Changes to an antibody Fv modelled against VapD

The target is the conserved region of virulence-associated protein D (VapD) from Coriobacteriia.

Target sequence: MIRPARSIRHHKAVNFDLRTNELRKAFGEPGRRKAYRQIGAFLSEHGFEHRQGSGYRSTSALTDLEAIVLASRLYETHEWLLDCTSTFDVTNIGEEYDMDAIVRRHARRLRQRSCI

Starting heavy and light chains, each numbered sequentially: VH: EVQLQESGPSLVKPSQTLSLTCSVTGDSITNYYWSWIRKFPGNKLEYMGYILDEDLTFYHPSLKSRISITRDTSKNQYYLQLNSVTTEDTATYYCARSGFDYWGQGTSVTVSS VL: DIVLTQSPATLSVTPGDSVSLSCRASQSVLYLLHWYQQKSHESPRLLIKYATNLESGIPSRFSGSGSGTDFTLSINSVETEDFGMYFCQQALDSPKTFGGGTKLEIK

In silico complex, binder last:
């Protein structure tokens, strides 16, 4: 039996998809927008920033236990998620590179070498 | 640049309703959620609640029976209404954007006969 | 409600001193603890998000540490513009709550 070490920290990516038909039954047609906004507000208040679509990234490195506690709070405060979620994934983020910044910095160094 | 500005009366009588307006420039109030916070004499801060959407509000449990937060997206304003005020509601009232990176200047409200 | 207890209530120092302000939570708030400064007649200003993350535009003499229930705001070499009130705030559970504040004043 292997468990991840709880003291190890990673930035977390959160991705979720909601069941559109179940949301329509629960909240009506505008309810889908309200549902995604509620989850977005919760994640933003709990140290996640929006990336693209329904994807979020933590601004701090978190332990797995911290992520589990936050997910539990989300479901406790938004019980409709039990019926309306198709996926809700938390993923550890490995190394990320800002390729635009790296390329621009490298290009500036090449231009500086052209001096006489 | 985002700016928030509170407006409303500085003096309200006990048992009346306190009504405040927060005017927002530099961002749309349809983005983020928008909060009211108050500071009592003695430097105690209290988070009162927020509005995310017309039907999506949060209110501090101790205020839930007397507080209402609403918005008008066409004016880019949101509002605090606090019913049945007492002298214990005397405070400086702030509006703030989610994440609390932008605050209004605050408006001092005294509840007195 | 999660109660935040700040100590000391008042801290008198001369410019150039280094100081630490304590915030203790009645239960774990994980890393979800923010620090604010409020000078006389001004609105609060966010200094530190998520226990340790220095907000953009805040001088590097400010730093935050801690997790769970025990948090510290440190100011390395206090400057004259640093005098005022300091508040911590938890964002784990509703309602969000603030500490009672620490007044940093000139000796």
């Amino acid at each position: 039996m292997i468990r991840p070490a709880r003291s190890i920290r990673h930035h977390k990516a959160v991705n979720f998809d909601l069941r559109t038909n179940e949301l329509r039954k629960a909240f009506g047609e505008p309810g889908r927008r309200k549902a995604y906004r509620q989850i977005g507000a919760f994640l933003s208040e709990h140290g996640f920033e929006h990336r693209q679509g329904s994807g979020y990234r933590s601004t701090s490195a978190l332990t797995d236990l911290e992520a589990i506690v936050l997910a539990s709070r989300l479901y406790e405060t938004h019980e409709w998620l039990l019926d309306c979620t198709s996926t809700f994934d938390v993923t550890n983020i490995g190394e990320e590179y800002d390729m635009d910044a790296i390329v621009r910095r490298h290009a500036r160094r090449l231009r500086q070498r052209s001096c006489i | 640049e985002v700016q928030l500005q509170e407006s409303g009366p500085s003096l309200v009588k006990p048992s009346q309703t306190l009504s405040l307006t927060c005017s927002v420039t530099g961002d749309s109030i349809t983005n983020y959620y928008w909060s009211w916070i108050r500071k009592f004499p003695g430097n105690k801060l209290e988070y009162m609640g927020y509005i995310l959407d017309e039907d999506l509000t949060f209110y501090h449990p101790s205020l839930k029976s007397r507080i209402s937060i609403t918005r008008d997206t066409s004016k880019n304003q949101y509002y605090l209404q606090l019913n049945s005020v007492t002298t214990e509601d005397t405070a400086t009232y702030y509006c703030a954007r989610s994440g609390f990176d932008y605050w209004g200047q605050g408006t001092s409200v005294t509840v007195s006969s | 409600d999660i109660v935040l207890t700040q100590s000391p209530a008042t801290l008198s120092v001369t410019p150039g001193d280094s100081v630490s302000l304590s915030c203790r939570a009645s239960q774990s708030v994980l890393y979800l603890l923010h620090w604010y400064q409020q000078k006389s007649h001004e609105s609060p200003r966010l200094l530190i998000k998520y226990a340790t993350n220095l907000e953009s535009g805040i001088p590097s003499r400010f730093s935050g540490s801690g997790s769970g229930t025990d948090f510290t705001l440190s100011i390395n070499s206090v400057e004259t513009e640093d005098f005022g009130m300091y508040f911590c705030q938890q964002a784990l559970d509703s309602p969000k709550t603030f500490g009672g504040g620490t007044k940093l004043e000139i000796k």

All structures and effects on binding here are computed from a model of the interface, not measured.

The first round makes the change heavy D53Q, at an aspartate in CDR-H2 that only grazes target Lys34 and Arg37. The variant is a far poorer predicted binder, and the starting design remains the running best. No reliable pose emerges. Removing a negative charge near these basic residues may contribute, as may the longer side chain.

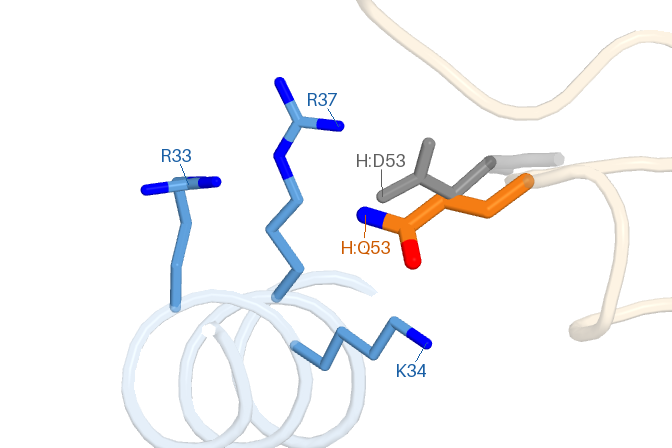
Heavy D53Q near target Lys34 and Arg37, with the old side chain gray, the new one orange and target residues blue. These views use one predicted model apiece and draw its polar contacts as dashes; the description keeps to bonds found in a majority of the models.

Round two is light Y31F + light N53Q. Tyr31 in CDR-L1 packs against target Leu62 and Leu70 and hydrogen-bonds to the backbone of target His46, while Asn53 in CDR-L2 hydrogen-bonds to target Ser60. The calculation favors the pair, which becomes the running best. Phe31 gives up the hydrogen bond but keeps the leucine packing. Gln53 keeps the bond to Ser60 and also reaches target Thr59, packing against it and bonding to its side chain and backbone. A nonpolar ring suits leucines and a longer amide suits this polar loop, though either change could account for the gain.

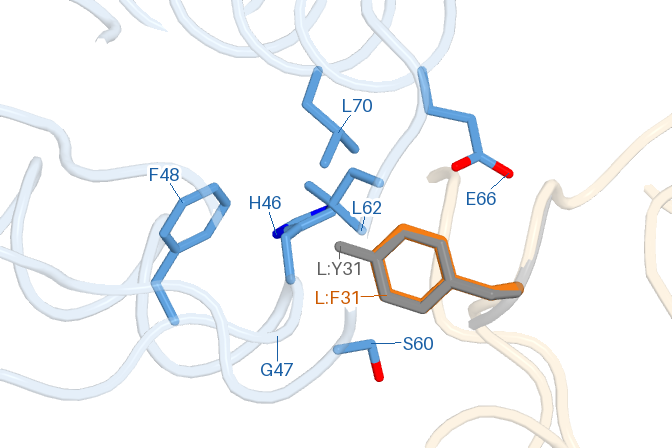
Light Y31F with target His46, Leu62 and Leu70.

Next comes light L30R + light L92Y. Leu30 in CDR-L1 rests on target Glu66, Val69 and Leu70, and Leu92 in CDR-L3 hydrogen-bonds through its backbone to target His46. This variant is expected to be a much weaker binder and is dropped. Its position on the target is uncertain. Arginine may be ill suited to the largely nonpolar helix face, but the tyrosine could also be responsible.

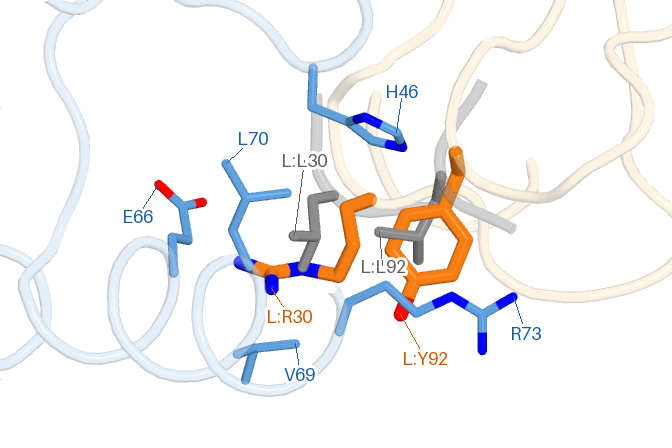
Light L30R + light L92Y with target His46, Glu66, Val69, Leu70 and Arg73.

Round four tries heavy Y50N + light L30R, replacing a CDR-H2 tyrosine that brushes target Glu45 and the same leucine on target Glu66, Val69 and Leu70. The calculation strongly disfavors it, and the running best stands. Again the model cannot place the antibody with confidence. Suspicion falls on the change shared with round three, although Arg30 is never tested alone.

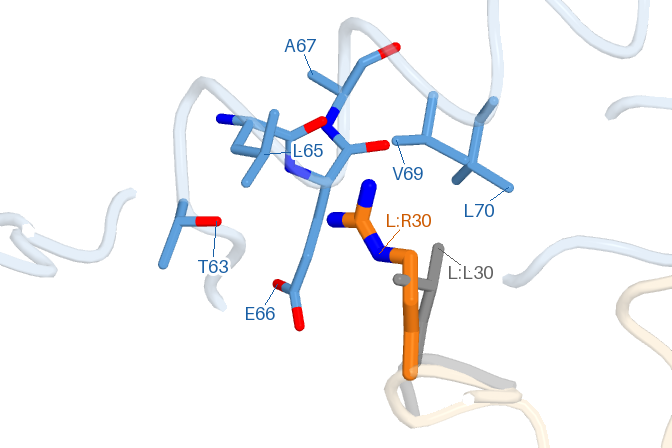
Light L30R, laid onto the earlier pose, with target Glu66, Val69 and Leu70.

In round five, heavy L52S replaces a CDR-H2 leucine that packs against target Arg37 and Ala41 and makes a backbone hydrogen bond to Arg37. The result is a far poorer predicted binder and is set aside. There is no dependable pose to inspect. Serine retains the backbone groups, so the likelier loss is the nonpolar bulk covering this helix.

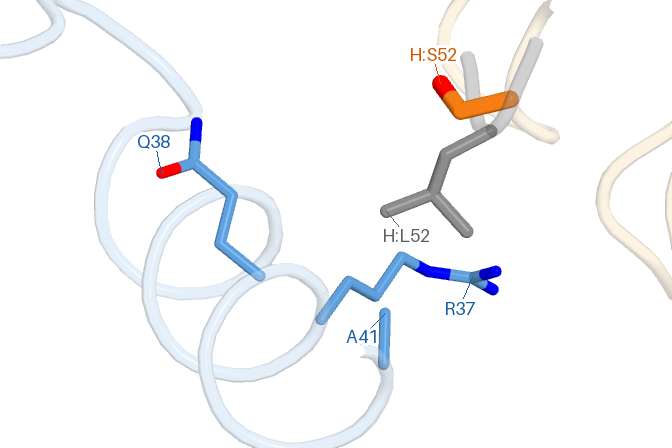
Heavy L52S with target Arg37, Gln38 and Ala41.

Round six combines heavy Y33N + light L92F. Tyr33 in CDR-H1 packs on target Ala41 and Glu45 and hydrogen-bonds to the glutamate, while Leu92 has its backbone bond to target His46. Predicted binding is about the same, so neither change is kept. Both hydrogen bonds survive. Asn33 loses the packing, whereas Phe92 gains contact with target Val69, Leu70 and Arg73. The effects may cancel, or both may be small.

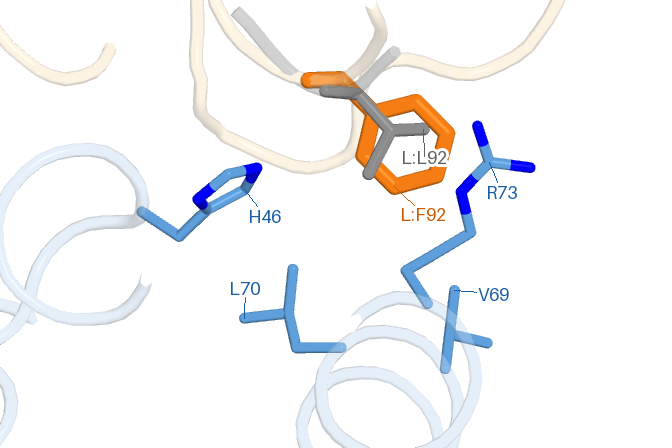
Light L92F with target His46, Val69, Leu70 and Arg73.

Light A91V follows, at a CDR-L3 alanine whose backbone hydrogen-bonds to target His46. It is expected to be a stronger binder and becomes the running best. Val91 keeps that bond, and the differences appear across the interface. Heavy Tyr33 now packs on target Phe42, heavy Leu52 shifts from target Arg37 to Gln38, and heavy Asp53 hydrogen-bonds to Gln38. Framework residue heavy Arg71 also no longer lies close to the like charge of target Arg37. The larger side chain may therefore act indirectly, adjusting how the Fv sits.

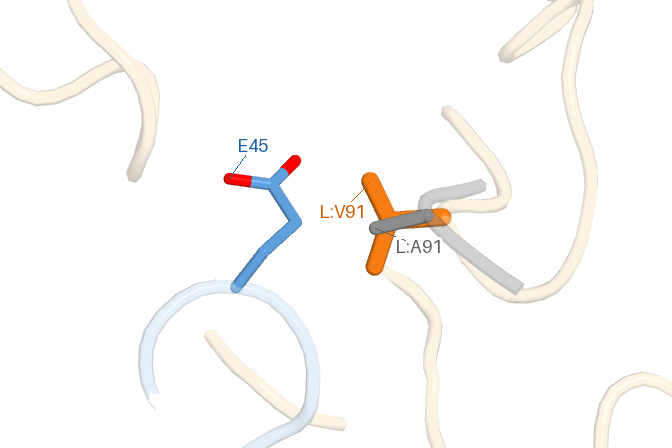
Light A91V beside target Glu45.

Round eight is heavy D55G + light Y50H. Asp55 in CDR-H2 packs against target Lys34 and forms a salt bridge with it. Tyr50 in CDR-L2 hydrogen-bonds to the backbone of target Ser44, Glu45 and Gly47 and packs on His46 and Gly47. The calculation heavily disfavors the pair, and it is discarded. Gly55 makes no steady contact, and His50 keeps only the bond to Glu45 and the packing on Gly47. Light Phe31 also moves from target Leu70 toward Gly47 and Ser60. The lost salt bridge and the thinner contact at the helix end are both plausible causes.

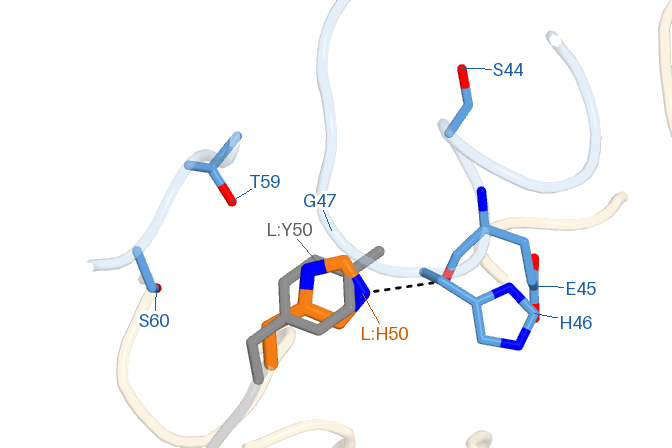
Light Y50H with target Ser44, Glu45, His46 and Gly47.

Round nine tests heavy D53S, where the aspartate now packs against target Lys34 and hydrogen-bonds to Gln38. A much weaker binder is expected, and the aspartate stays. The model settles on no clear pose. Since neither a longer nor a shorter neutral polar residue can stand in, the carboxylate probably matters, whether for the basic surface nearby or for the shape of its own loop.

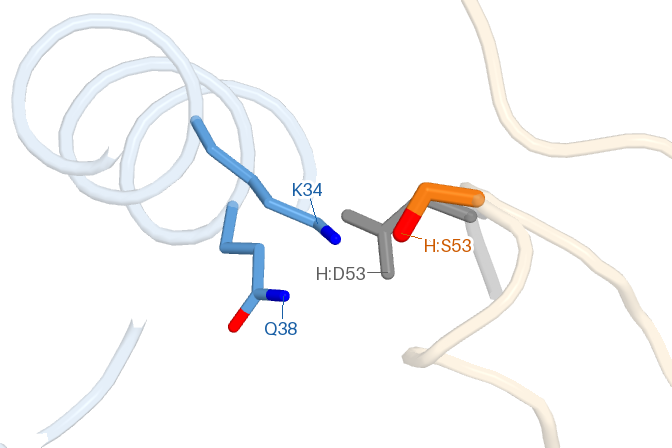
Heavy D53S, laid onto the earlier pose, with target Lys34 and Gln38.

Round ten pairs heavy F100L + light F31W. Phe100 in CDR-H3 is in marginal contact with target Glu45, and Phe31 packs on target Leu62 and Leu70. This is a poorer predicted binder and is not kept. Leu100 has no steady contact, and Trp31 trades Leu70 for target Glu66. Heavy Leu52 swings back from target Gln38 to Arg37, which gains a salt bridge to heavy Asp53 but loses its bond to the heavy Thr30 backbone. Heavy Tyr33 leaves target Phe42. Either change could be undoing part of the fit seen in round seven.

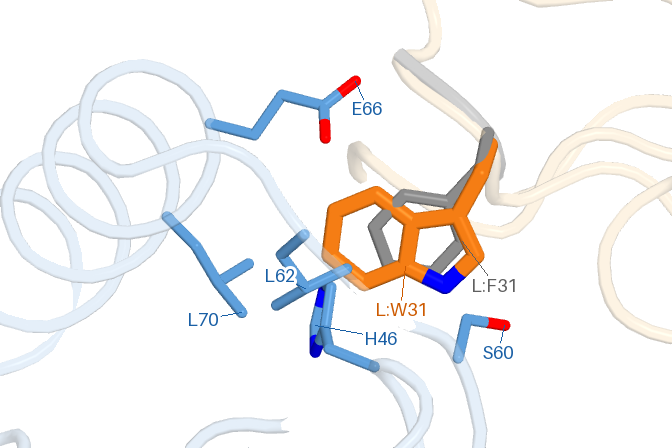
Light F31W with target Leu62, Glu66 and Leu70.

In round eleven the changes are heavy T57I + light D93E. Thr57 in CDR-H2 has no steady target contact, while Asp93 in CDR-L3 packs against target Arg73 and forms a salt bridge with it. The calculation finds little difference, leaving the running best in place. Ile57 stays clear of the target, and Glu93 keeps the salt bridge without the packing. Charge seems to matter more than length here.

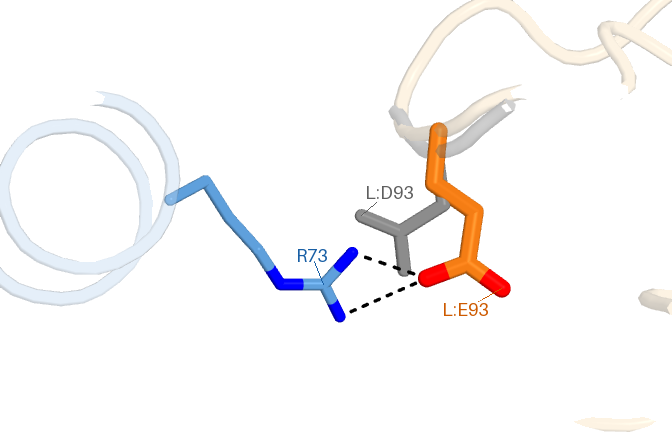
Light D93E with target Arg73.

Round twelve takes heavy T57I + heavy D101G, in CDR-H2 and CDR-H3, where neither residue steadily touches the target. The variant is a better predicted binder, and both changes are carried forward. Neither new residue makes steady contact, and the backbone bond from heavy Thr30 to target Arg37 disappears, so the contacts do not explain the gain. Round eleven hints that Gly101 matters more, but does not isolate it.

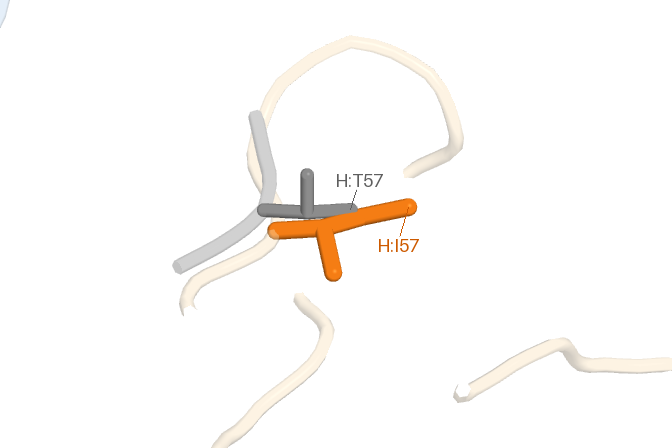
Heavy T57I, with no target residue near enough to draw.

Then comes light L32N + light Q53L. Leu32 in CDR-L1 packs on target His46, and Gln53 hydrogen-bonds to target Thr59 and Ser60 while packing on Thr59. The pair is disfavored by the calculation and dropped. Asn32 only skims target His46 and Leu70, and Leu53 keeps the packing but none of the hydrogen bonds. Each site plausibly receives the chemistry better suited to the other.

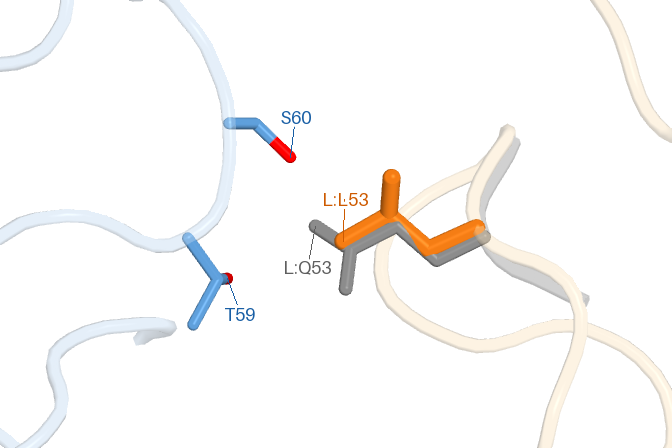
Light Q53L with target Thr59 and Ser60.

Round fourteen makes heavy G99P, at a CDR-H3 glycine whose backbone hydrogen-bonds to target Glu45. The variant is expected to bind about as well and is not adopted. Proline, which has no backbone NH, makes only faint contact with target Ser44 and Glu45. Heavy Ser98 picks up a bond to Glu45, perhaps compensating, while light Tyr50 loses its bond to target Gly47.

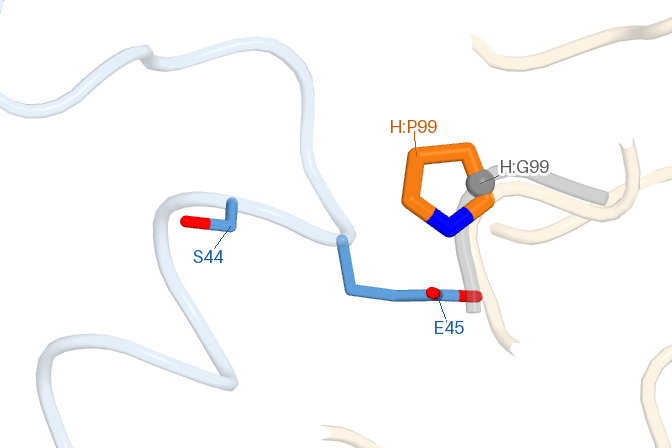
Heavy G99P with target Ser44 and Glu45.

Round fifteen is light F31T + light L92T, replacing the ring on target Leu62 and Leu70 and the leucine whose backbone bonds to target His46. It is a far poorer predicted binder, and the running best holds. No trustworthy pose results. Threonine is probably too small and polar to cover the target leucines, though the change at 92 may contribute.

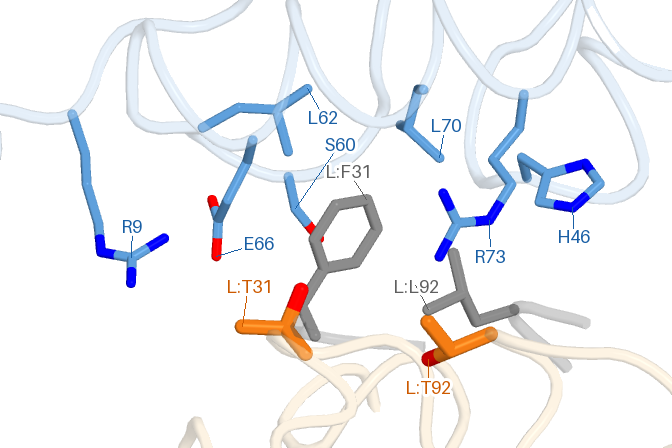
Light F31T + light L92T, laid onto the earlier pose, with target His46, Leu62 and Leu70.

Round sixteen joins heavy L52G + light D93S. Leu52 packs on target Gln38 and Ala41, and Asp93 holds the salt bridge to target Arg73. The calculation strongly disfavors the variant, which goes no further. Its placement is unresolved. Glycine removes even more bulk than serine did in round five, which may suffice as an explanation, so the cost of losing the salt bridge remains unknown.

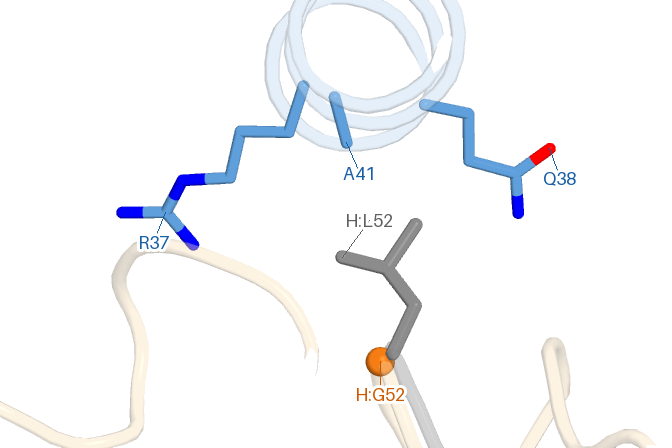
Heavy L52G, laid onto the earlier pose, with target Arg37, Gln38 and Ala41.

Light P95L alters a CDR-L3 proline with no steady target contact. Predicted binding is essentially unchanged, and the proline is retained. Leu95 also stays off the target, while packing on target Arg73 passes from light Asp93 to light Leu92. The loop seems to absorb the change with a small adjustment.

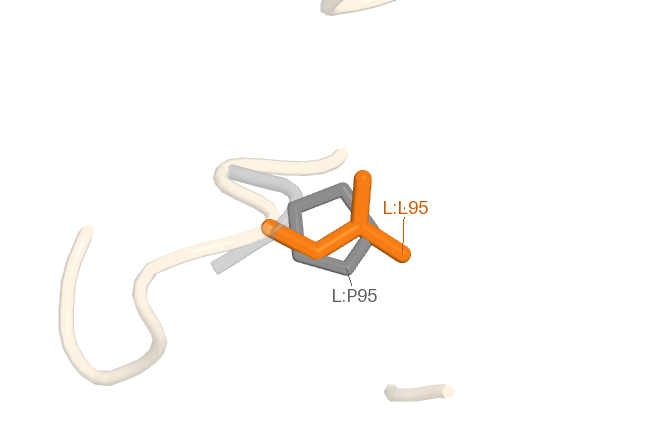
Light P95L, with no target residue within drawing distance.

Round eighteen tries heavy G99W, again at the glycine whose backbone bonds to target Glu45. This is expected to be a much weaker binder and is rejected. Trp99 packs on target Ser44 and hydrogen-bonds to its backbone, but the Glu45 bond is gone. Proline lost that bond at little cost, so the likelier problem is the bulk of the indole, or the absence of a compensating bond.

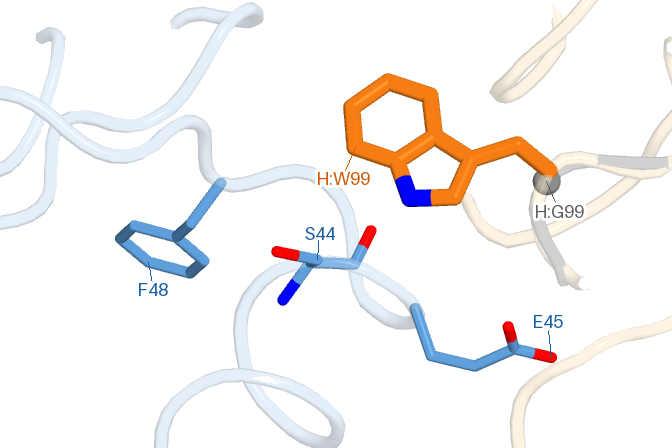
Heavy G99W with target Ser44, Glu45 and Phe48.

The best design overall carries heavy T57I + heavy D101G + light Y31F + light N53Q + light A91V. It is a far better predicted binder than the start, with a confidently modelled interface.

Final sequences: VH: EVQLQESGPSLVKPSQTLSLTCSVTGDSITNYYWSWIRKFPGNKLEYMGYILDEDLIFYHPSLKSRISITRDTSKNQYYLQLNSVTTEDTATYYCARSGFGYWGQGTSVTVSS VL: DIVLTQSPATLSVTPGDSVSLSCRASQSVLFLLHWYQQKSHESPRLLIKYATQLESGIPSRFSGSGSGTDFTLSINSVETEDFGMYFCQQVLDSPKTFGGGTKLEIK

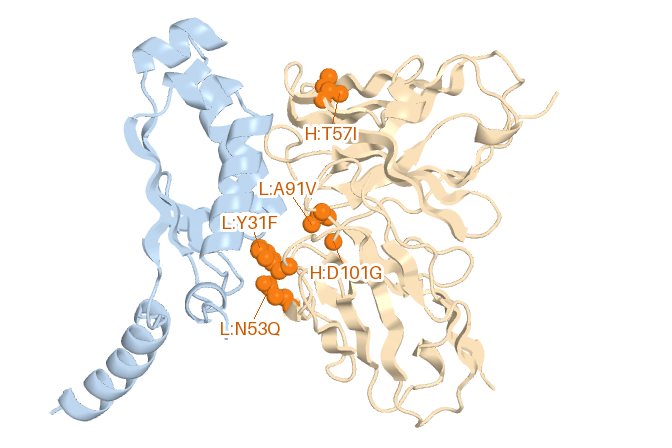
The whole final complex, with the target pale blue, the binder pale orange and side chains that differ from the start as orange spheres.

Along the target helix from Lys34 to His46, the predictions favor a nonpolar side chain at heavy 52, over Gln38 and Ala41, with aspartates at heavy 53 and 55 near Lys34. Target Glu45 is met by heavy Tyr33, light Lys96 and the backbone of heavy Gly99, where a compact residue is preferred. The helix end takes light Tyr50, light Leu32 and backbone bonds from light 91 and 92, with valine favored over alanine at 91.

The target patch of Leu62, Val69 and Leu70 appears to suit light Leu30 and Phe31, the Thr59 and Ser60 loop suits glutamine at light 53, and Arg73 accepts either acid at light 93. Many of these preferences rest on paired changes. The clearest cautions from the predictions are against shrinking heavy Leu52, neutralizing heavy Asp53 and placing tryptophan at heavy 99, with a less certain one against charged or small polar residues on the target's leucine patch.